# A helical minibinder for a Bacteroidota nuclear pore complex subunit

A helical threonine, set between an asparagine and a proline, is the landmark of this site on the target, a Bacteroidota protein annotated as a nuclear pore complex subunit.

The target sequence, possibly a single domain, is: MERLEIEQSEYTPYAILDKINNILELGGRSLPENAIDFFDPIIGWLLQYSKVPNPKTSFNFKMEYFNTPSSKKMLDILTIMEEIRDSGIEVIINWHYDIDDKDMIDAGKEFAELVDLKFEFICNQ

The starting 66-residue minibinder is: SLREEWDYYKDMIFKLGRELREVEKASKDREAFERFKAVMEARIDELWDKAEEVERELNAEEAAAQ

Structure prediction before any mutation:
Amino acid sequence: MERLEIEQSEYTPYAILDKINNILELGGRSLPENAIDFFDPIIGWLLQYSKVPNPKTSFNFKMEYFNTPSSKKMLDILTIMEEIRDSGIEVIINWHYDIDDKDMIDAGKEFAELVDLKFEFICNQ
Amino acid sequence: SLREEWDYYKDMIFKLGRELREVEKASKDREAFERFKAVMEARIDELWDKAEEVERELNAEEAAAQ
């Protein structure tokens, strides 16, 4: 399965989706002009990955900011991760936040209430 | 205010999402739950649309104030 890499821009996050190296990561600022166009390749890749996932799957969220359309797409990503977990795979969501960003840790906790997934909240110093 | 409206829609989205999870855990009838889920997900999608619209209006107000 081919690696998908998206470079960060001022208004869009980076993505690293690499089954061979076991890296699933989304980070940076997300204010895409069209969230569907930006996230659909990511969601499509993850749907394909979910057919034959690695025995242990971790997804890293290293977001600095995300708008409302991005929140909806991130929940779609989490739903795919939940389907992988339901198939018997160990799945962990690593939610990174800066120590002074109360809104980011609160957002992660809100998402964690909507899906049956193990969240690890990782404070960046 | 637009900020209060945005807060309301966001709070409702997450509240309904949590409620859907609780009903799923308690459900004894999968078919009835799937019908309920479809109705609730449609309502949640409408709330996402409303929240997105309000956010666009907030951003436009902030841009105009600069």
């Amino acid at each position: 399965m081919e690696r998908l890499e998206i470079e960060q821009s001022e208004y869009t996050p980076y993505a690293i989706l690499d089954k061979i190296n076991n890296i699933l990561e989304l980070g940076g600022r997300s204010l895409p002009e069209n969230a569907i166009d930006f996230f659909d390749p990511i969601i499509g890749w993850l749907l394909q990955y979910s057919k034959v996932p690695n025995p242990k799957t971790s997804f890293n969220f290293k977001m600095e900011y995300f708008n409302t359309p991005s929140s909806k797409k991130m929940l779609d990503i989490l739903t795919i991760m939940e389907e992988i977990r339901d198939s018997g795979i160990e799945v962990i969501i690593n939610w990174h936040y800066d120590i002074d960003d109360k809104d980011m840790i609160d957002a992660g906790k809100e998402f964690a209430e909507l899906v049956d997934l193990k969240f690890e909240f990782i404070c960046n110093q | 205010s637009l900020r209060e409206e945005w807060d309301y829609y966001k709070d409702m989205i997450f509240k309904l999402g949590r409620e859907l999870r609780e009903v799923e855990k308690a459900s004894k009838d999968r078919e009835a739950f799937e019908r309920f889920k479809a109705v609730m997900e449609a309502r949640i999608d409408e709330l996402w649309d409303k929240a997105e619209e309000v956010e666009r209006e907030l951003n436009a107000e902030e841009a105009a104030a600069q």

All structures and binding outcomes here come from computation, not measurement.

Initially, binder helix 2 lies against that threonine, Thr68, and the target's Pro69, Ser71 and Lys72. Helix 1 reaches target Thr68, Glu82 and the stretch from Glu110 to Leu114. Each mutant is made from, and compared with, the template, meaning the best design so far. Replacements are always in the binder.

## 1. Gly17Leu

With Gly17Leu introduced, predicted affinity for the target rises. Glycine on helix 1 only grazes target Leu114, whereas leucine packs against it. The added hydrophobic contact, perhaps helped by a steadier helix, seems to outweigh the costs: binder Arg18 loses its packing and salt bridge with target Glu113, binder Trp48 leaves target Ser71, and binder Asp11 nears the like-charged target Glu110. Leu17 joins the template.

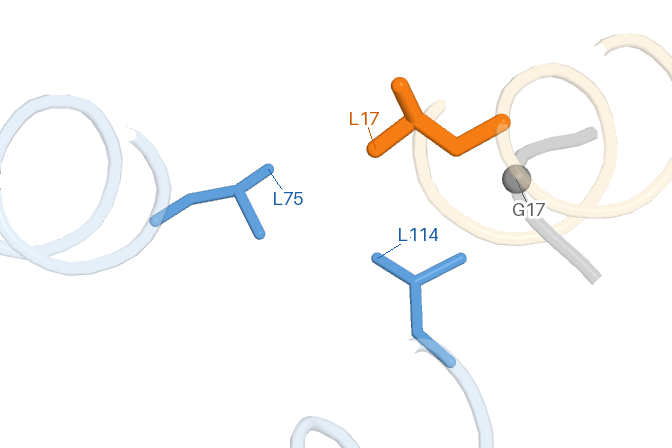
Gly17Leu beside Leu75 and Leu114, with the old side chain gray, the new one orange and target residues blue. Here and below, any dashes link polar atoms that lie close in one sampled model; only those that persist from model to model count as bonds in the text.

## 2. Trp6Arg and Arg21Lys

The predicted outcome of Trp6Arg with Arg21Lys is a large loss of binding. On helix 1, Arg6 gives up tryptophan's hydrogen bond to target Thr68. Lys21 keeps the salt bridge to target Glu82 but lacks arginine's packing against target Leu114 and Val115. Either loss could matter, and neither replacement is kept.

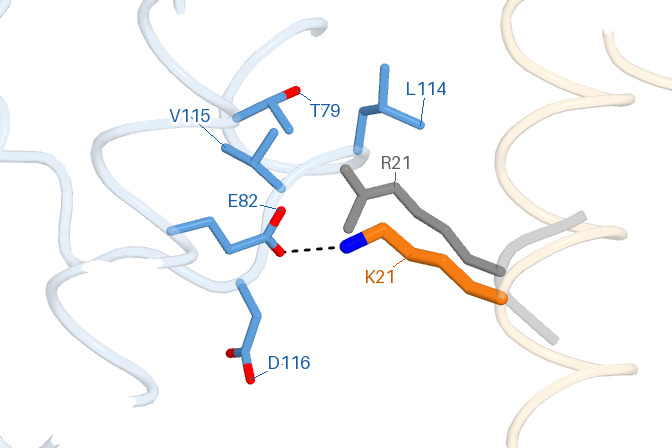
Arg21Lys with target Glu82, Leu114 and Val115.

## 3. Phe14His and Glu52Arg

Introducing Phe14His and Glu52Arg is expected to lower binding sharply. In the template, Phe14 on helix 1 rests on target Glu110, Phe111 and Leu114, and Glu52 on helix 2 on target Thr68 and Pro69. The mutant cannot be placed reliably. A more polar ring on a hydrophobic patch, or a positive charge near target Lys72, could be responsible. The template stands.

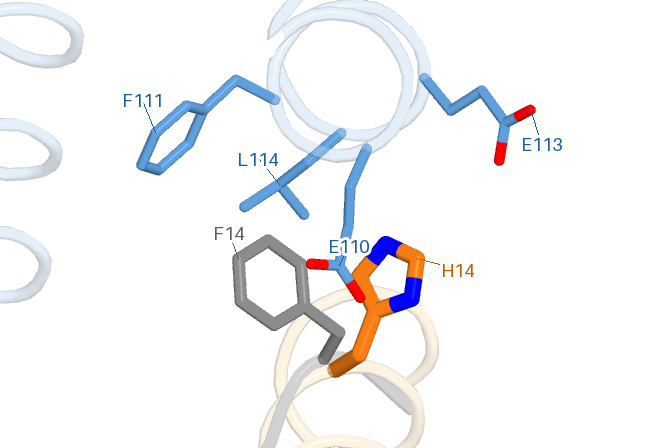
Phe14His laid onto the template's pose, with target Glu110, Phe111 and Leu114.

## 4. Glu52Pro

Glu52Pro is predicted to render the binder far less potent than the template. Glutamate lies against target Thr68 and Pro69, but proline yields no trustworthy binding arrangement. Lacking a backbone amide hydrogen, proline probably distorts helix 2 where it meets the target. It is discarded.

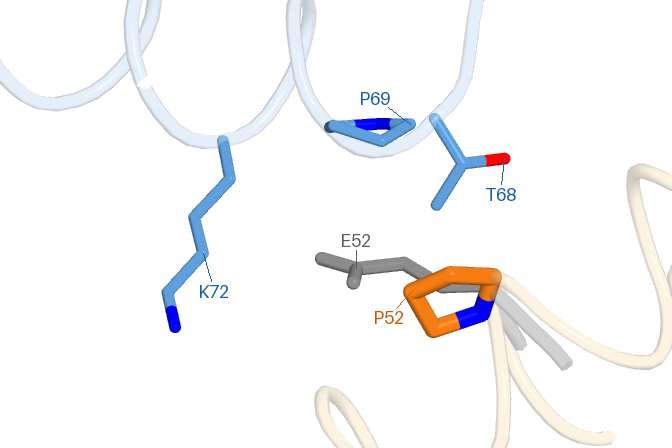
Glu52Pro superimposed on the template's pose, with target Thr68, Pro69 and Lys72.

## 5. Trp6Leu

With Trp6Leu introduced, computed affinity holds roughly steady. Leucine merely brushes target Thr68, to which tryptophan hydrogen-bonds, and binder Asp45 loses its salt bridge to target Lys72. The hydrogen bond thus looks dispensable, suggesting that mutant 2 suffers from arginine at position 6, lysine at 21, or both. The template retains Trp6.

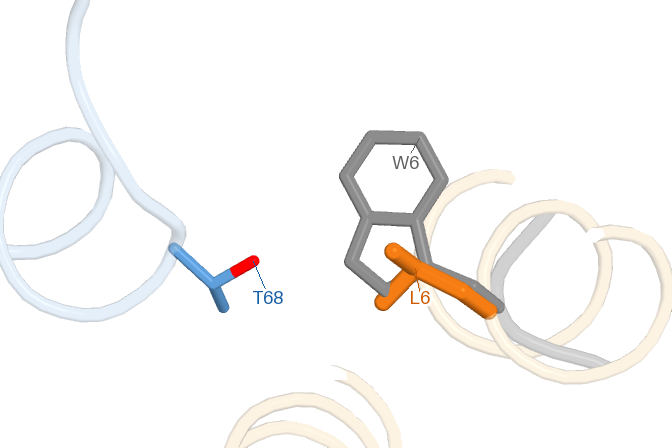
Trp6Leu beside target Thr68.

## 6. Glu52Lys and Glu55Asp

The modelled outcome of Glu52Lys with Glu55Asp is a large loss of target engagement. On the template's helix 2, Glu52 contacts target Thr68 and Pro69, while Glu55 packs against target Asn67 and Thr68 and hydrogen-bonds to the threonine's backbone and side chain. The mutant's placement is uncertain. Aspartate may be too short for those bonds, and lysine may repel target Lys72. Both are dropped.

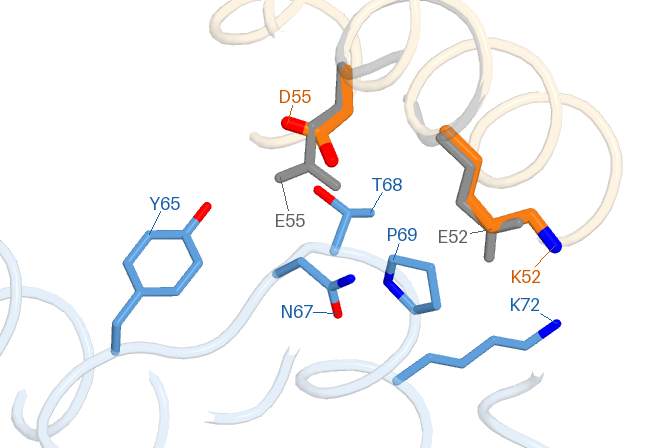
Glu52Lys and Glu55Asp laid onto the template's pose, with target Asn67, Thr68, Pro69 and Lys72.

## 7. Asp7Arg

Introducing Asp7Arg is predicted to raise binding. Aspartate on helix 1 has no lasting contact with the target, whereas arginine forms a salt bridge to target Glu110. Its length and positive charge plausibly let an idle position reach this acid. Arg7 is carried forward.

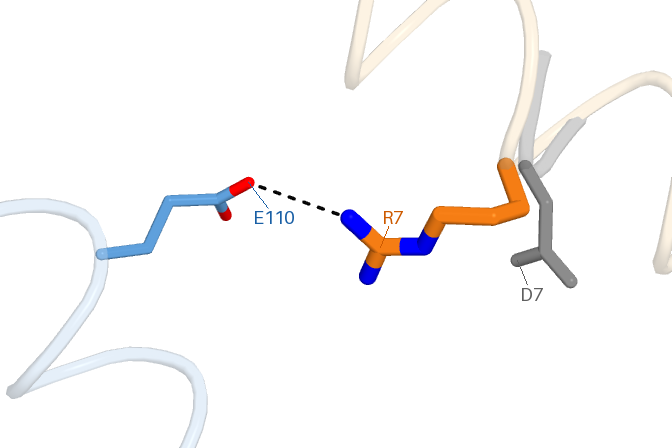
Asp7Arg beside target Glu110.

## 8. Trp48Tyr

Trp48Tyr is expected to make the binder less potent than the template. Tyrosine on helix 2 still lies against target Thr68 and Lys72, but Thr68 loses its hydrogen bond with binder Trp6 and its packing with binder Glu52. The larger tryptophan ring may help seat its neighbours around the threonine. Trp48 stays.

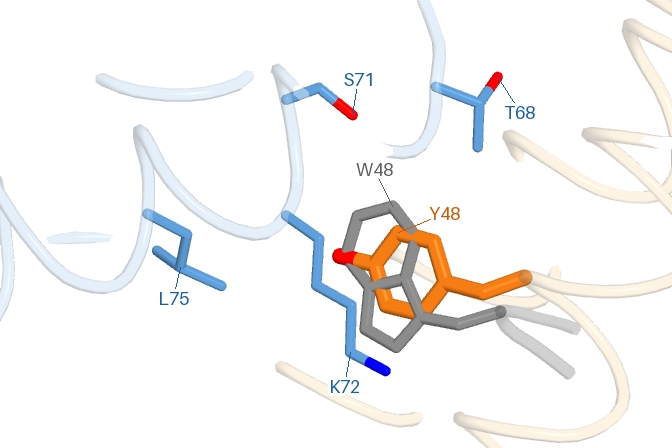
Trp48Tyr with target Thr68, Ser71, Lys72 and Leu75.

## 9. Lys10Met and Asn59Phe

With Lys10Met and Asn59Phe introduced, predicted affinity rises. On helix 1, lysine's hydrogen bond to target Ser71 gives way to methionine's glancing contact with target Thr68, Ser71 and Glu110. On helix 2, where asparagine has no stable partner, phenylalanine packs against the target's loop residues Leu31 and Tyr65. This new hydrophobic contact is a plausible explanation, but neither replacement is tested alone. Both enter the template.

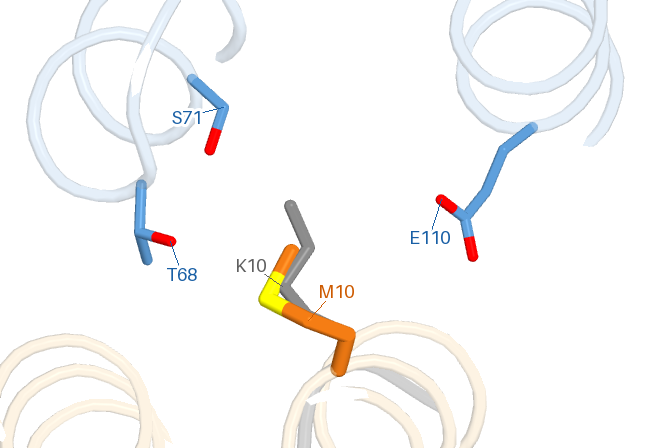
Lys10Met with target Thr68, Ser71 and Glu110.

## 10. Glu52Gln

The computed outcome of Glu52Gln is essentially no change in binding. Glutamine rests on target Thr68 and Pro69 just as glutamate does. The two are similar in shape, so this helix 2 position apparently needs the fit more than the negative charge. The template keeps Glu52.

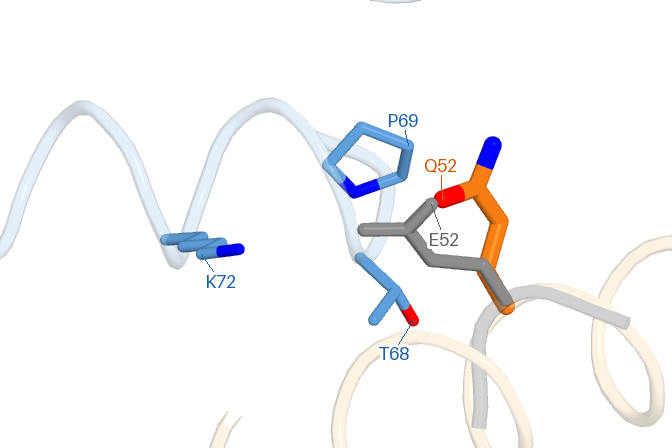
Glu52Gln with target Thr68, Pro69 and Lys72.

## 11. Met10Asp

Introducing Met10Asp is expected to lower binding. Methionine only skims target Thr68, Ser71 and Glu110, whereas aspartate puts a negative charge close to Glu110. Repulsion probably outweighs the new packing of binder Leu17 against target Leu75, so even a lightly engaged position can restrict charge. Met10 remains.

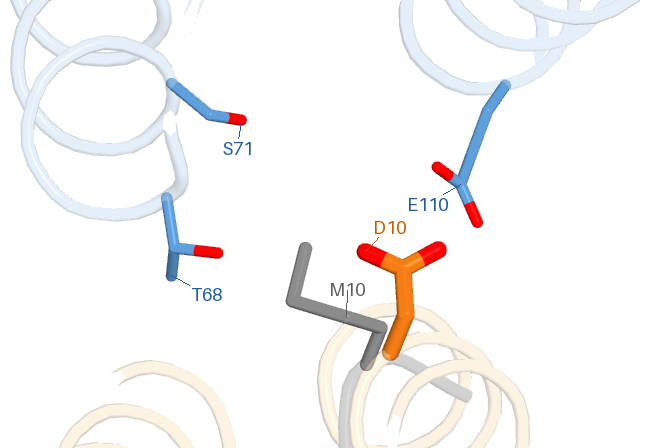
Met10Asp with target Thr68, Ser71 and Glu110.

## 12. Glu52Arg and Glu55Asn

Glu52Arg with Glu55Asn is predicted to leave the binder far less potent than the template. The original glutamates cover target Asn67, Thr68 and Pro69, and the mutant gives no dependable complex. As in mutant 6, a positive residue at 52 accompanies a shorter one at 55, so charge and reach cannot be separated as causes. Neither is adopted.

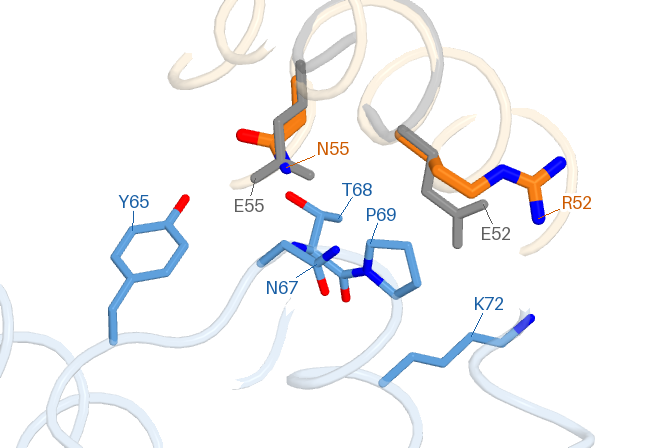
Glu52Arg and Glu55Asn superimposed on the template's pose, with target Asn67, Thr68, Pro69 and Lys72.

## 13. Arg18Gln

With Arg18Gln introduced, modelled affinity stays about level. In this template, Arg18 on helix 1 leans on target Leu114, while glutamine makes only faint contact with target Glu113 and Leu114. The lost packing may matter little because binder Phe14, Leu17 and Arg21 also cover that leucine. Arg18 is retained.

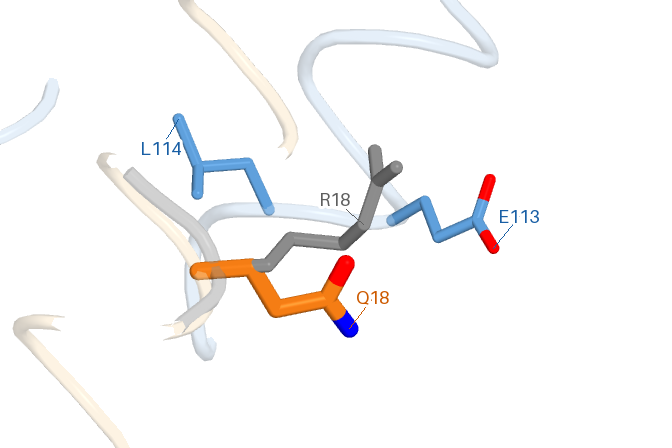
Arg18Gln beside target Glu113 and Leu114.

## 14. Asp45Glu

The predicted outcome of Asp45Glu is no appreciable change in target engagement. Either acid on helix 2 forms a salt bridge to target Lys72, whose flexible side chain presumably accommodates the extra methylene. The template keeps Asp45.

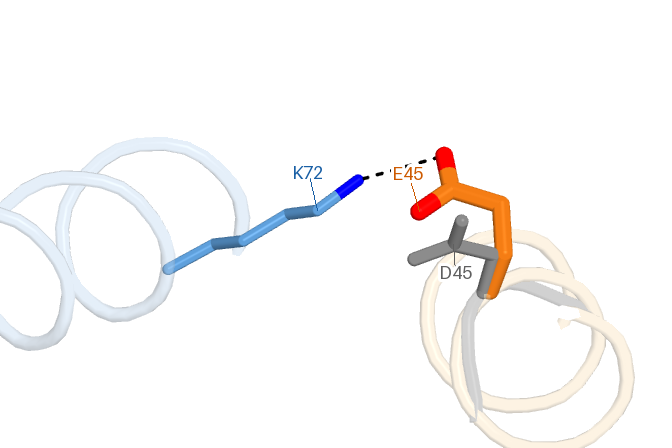
Asp45Glu beside target Lys72.

## 15. Glu55Thr

Introducing Glu55Thr is predicted to lower binding greatly. Glutamate fits against target Asn67 and Thr68 and hydrogen-bonds to the latter's backbone and side chain, but the mutant has no reliably defined pose. This replacement isolates position 55, where a short, branched, neutral residue probably cannot reproduce the carboxylate's bonds and may also weaken the helix. Glu55 stays.

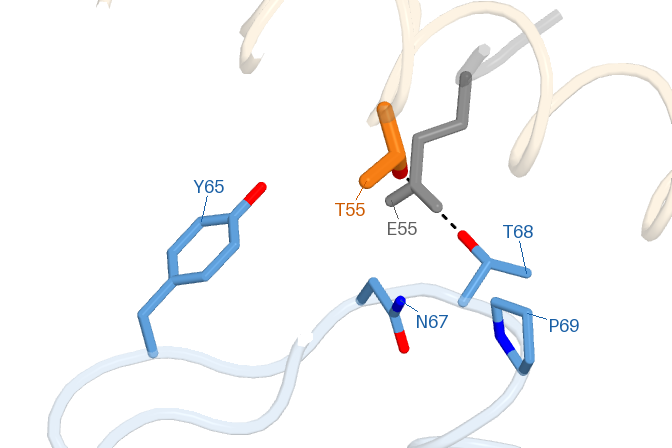
Glu55Thr laid onto the template's pose, with target Tyr65, Asn67, Thr68 and Pro69.

## 16. Met10Glu

Met10Glu is expected to render the binder far less potent than the template. An acid near target Glu110 again replaces methionine's light contacts. This time binder Arg7 also loses its salt bridge to Glu110 and binder Arg18 leaves target Leu114, although binder Trp48 gains contact with target Ser71. Repulsion compounded by the broken bridge may explain why glutamate fares worse than aspartate. The template is unchanged.

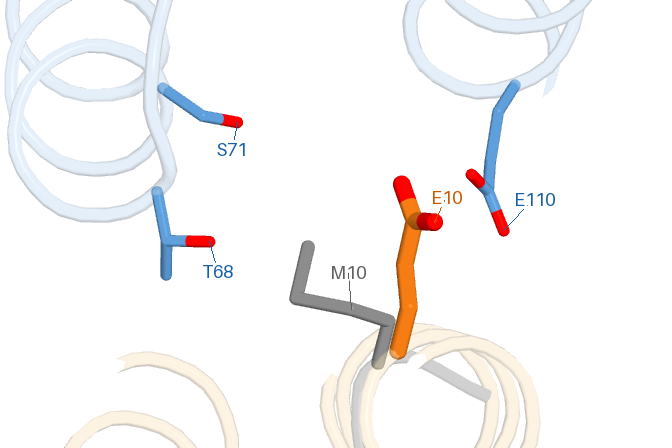
Met10Glu with target Thr68, Ser71 and Glu110.

## The final design and what the target wants

The best design carries Asp7Arg, Lys10Met, Gly17Leu and Asn59Phe. It is predicted to bind far better than the starting design, with a confidently modelled interface.

Its sequence is: SLREEWRYYMDMIFKLLRELREVEKASKDREAFERFKAVMEARIDELWDKAEEVERELFAEEAAAQ

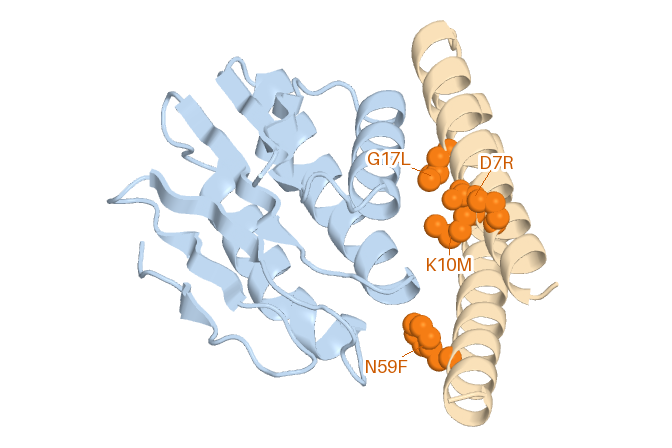
The whole final complex, with the target pale blue, the binder pale orange and side chains that differ from the start as orange spheres.

On binder helix 2, the predictions favor a close fit around target Thr68: glutamate at 55 for hydrogen bonding, tryptophan over tyrosine at 48, and glutamate or glutamine at 52. Either acid serves at 45, opposite target Lys72. Phenylalanine at 59, against target Leu31 and Tyr65, is favored together with methionine at 10, though their separate contributions are unknown.

On helix 1, they favor leucine at 17 against target Leu114 and arginine at 7 opposite target Glu110. Binder Phe14 and Arg21 also cover Leu114, with Arg21 bridging to target Glu82, and both seem worth keeping, although each is replaced only in a double mutant. Position 6 tolerates leucine, and 18 tolerates glutamine.

The predictions argue against acids at binder position 10, proline at 52 and threonine at 55, and against pairing a positive residue at 52 with a shortened one at 55. Overall, they favor a binder that hydrogen-bonds to target Thr68, covers Leu114 with nonpolar surface and meets Glu110 with positive charge.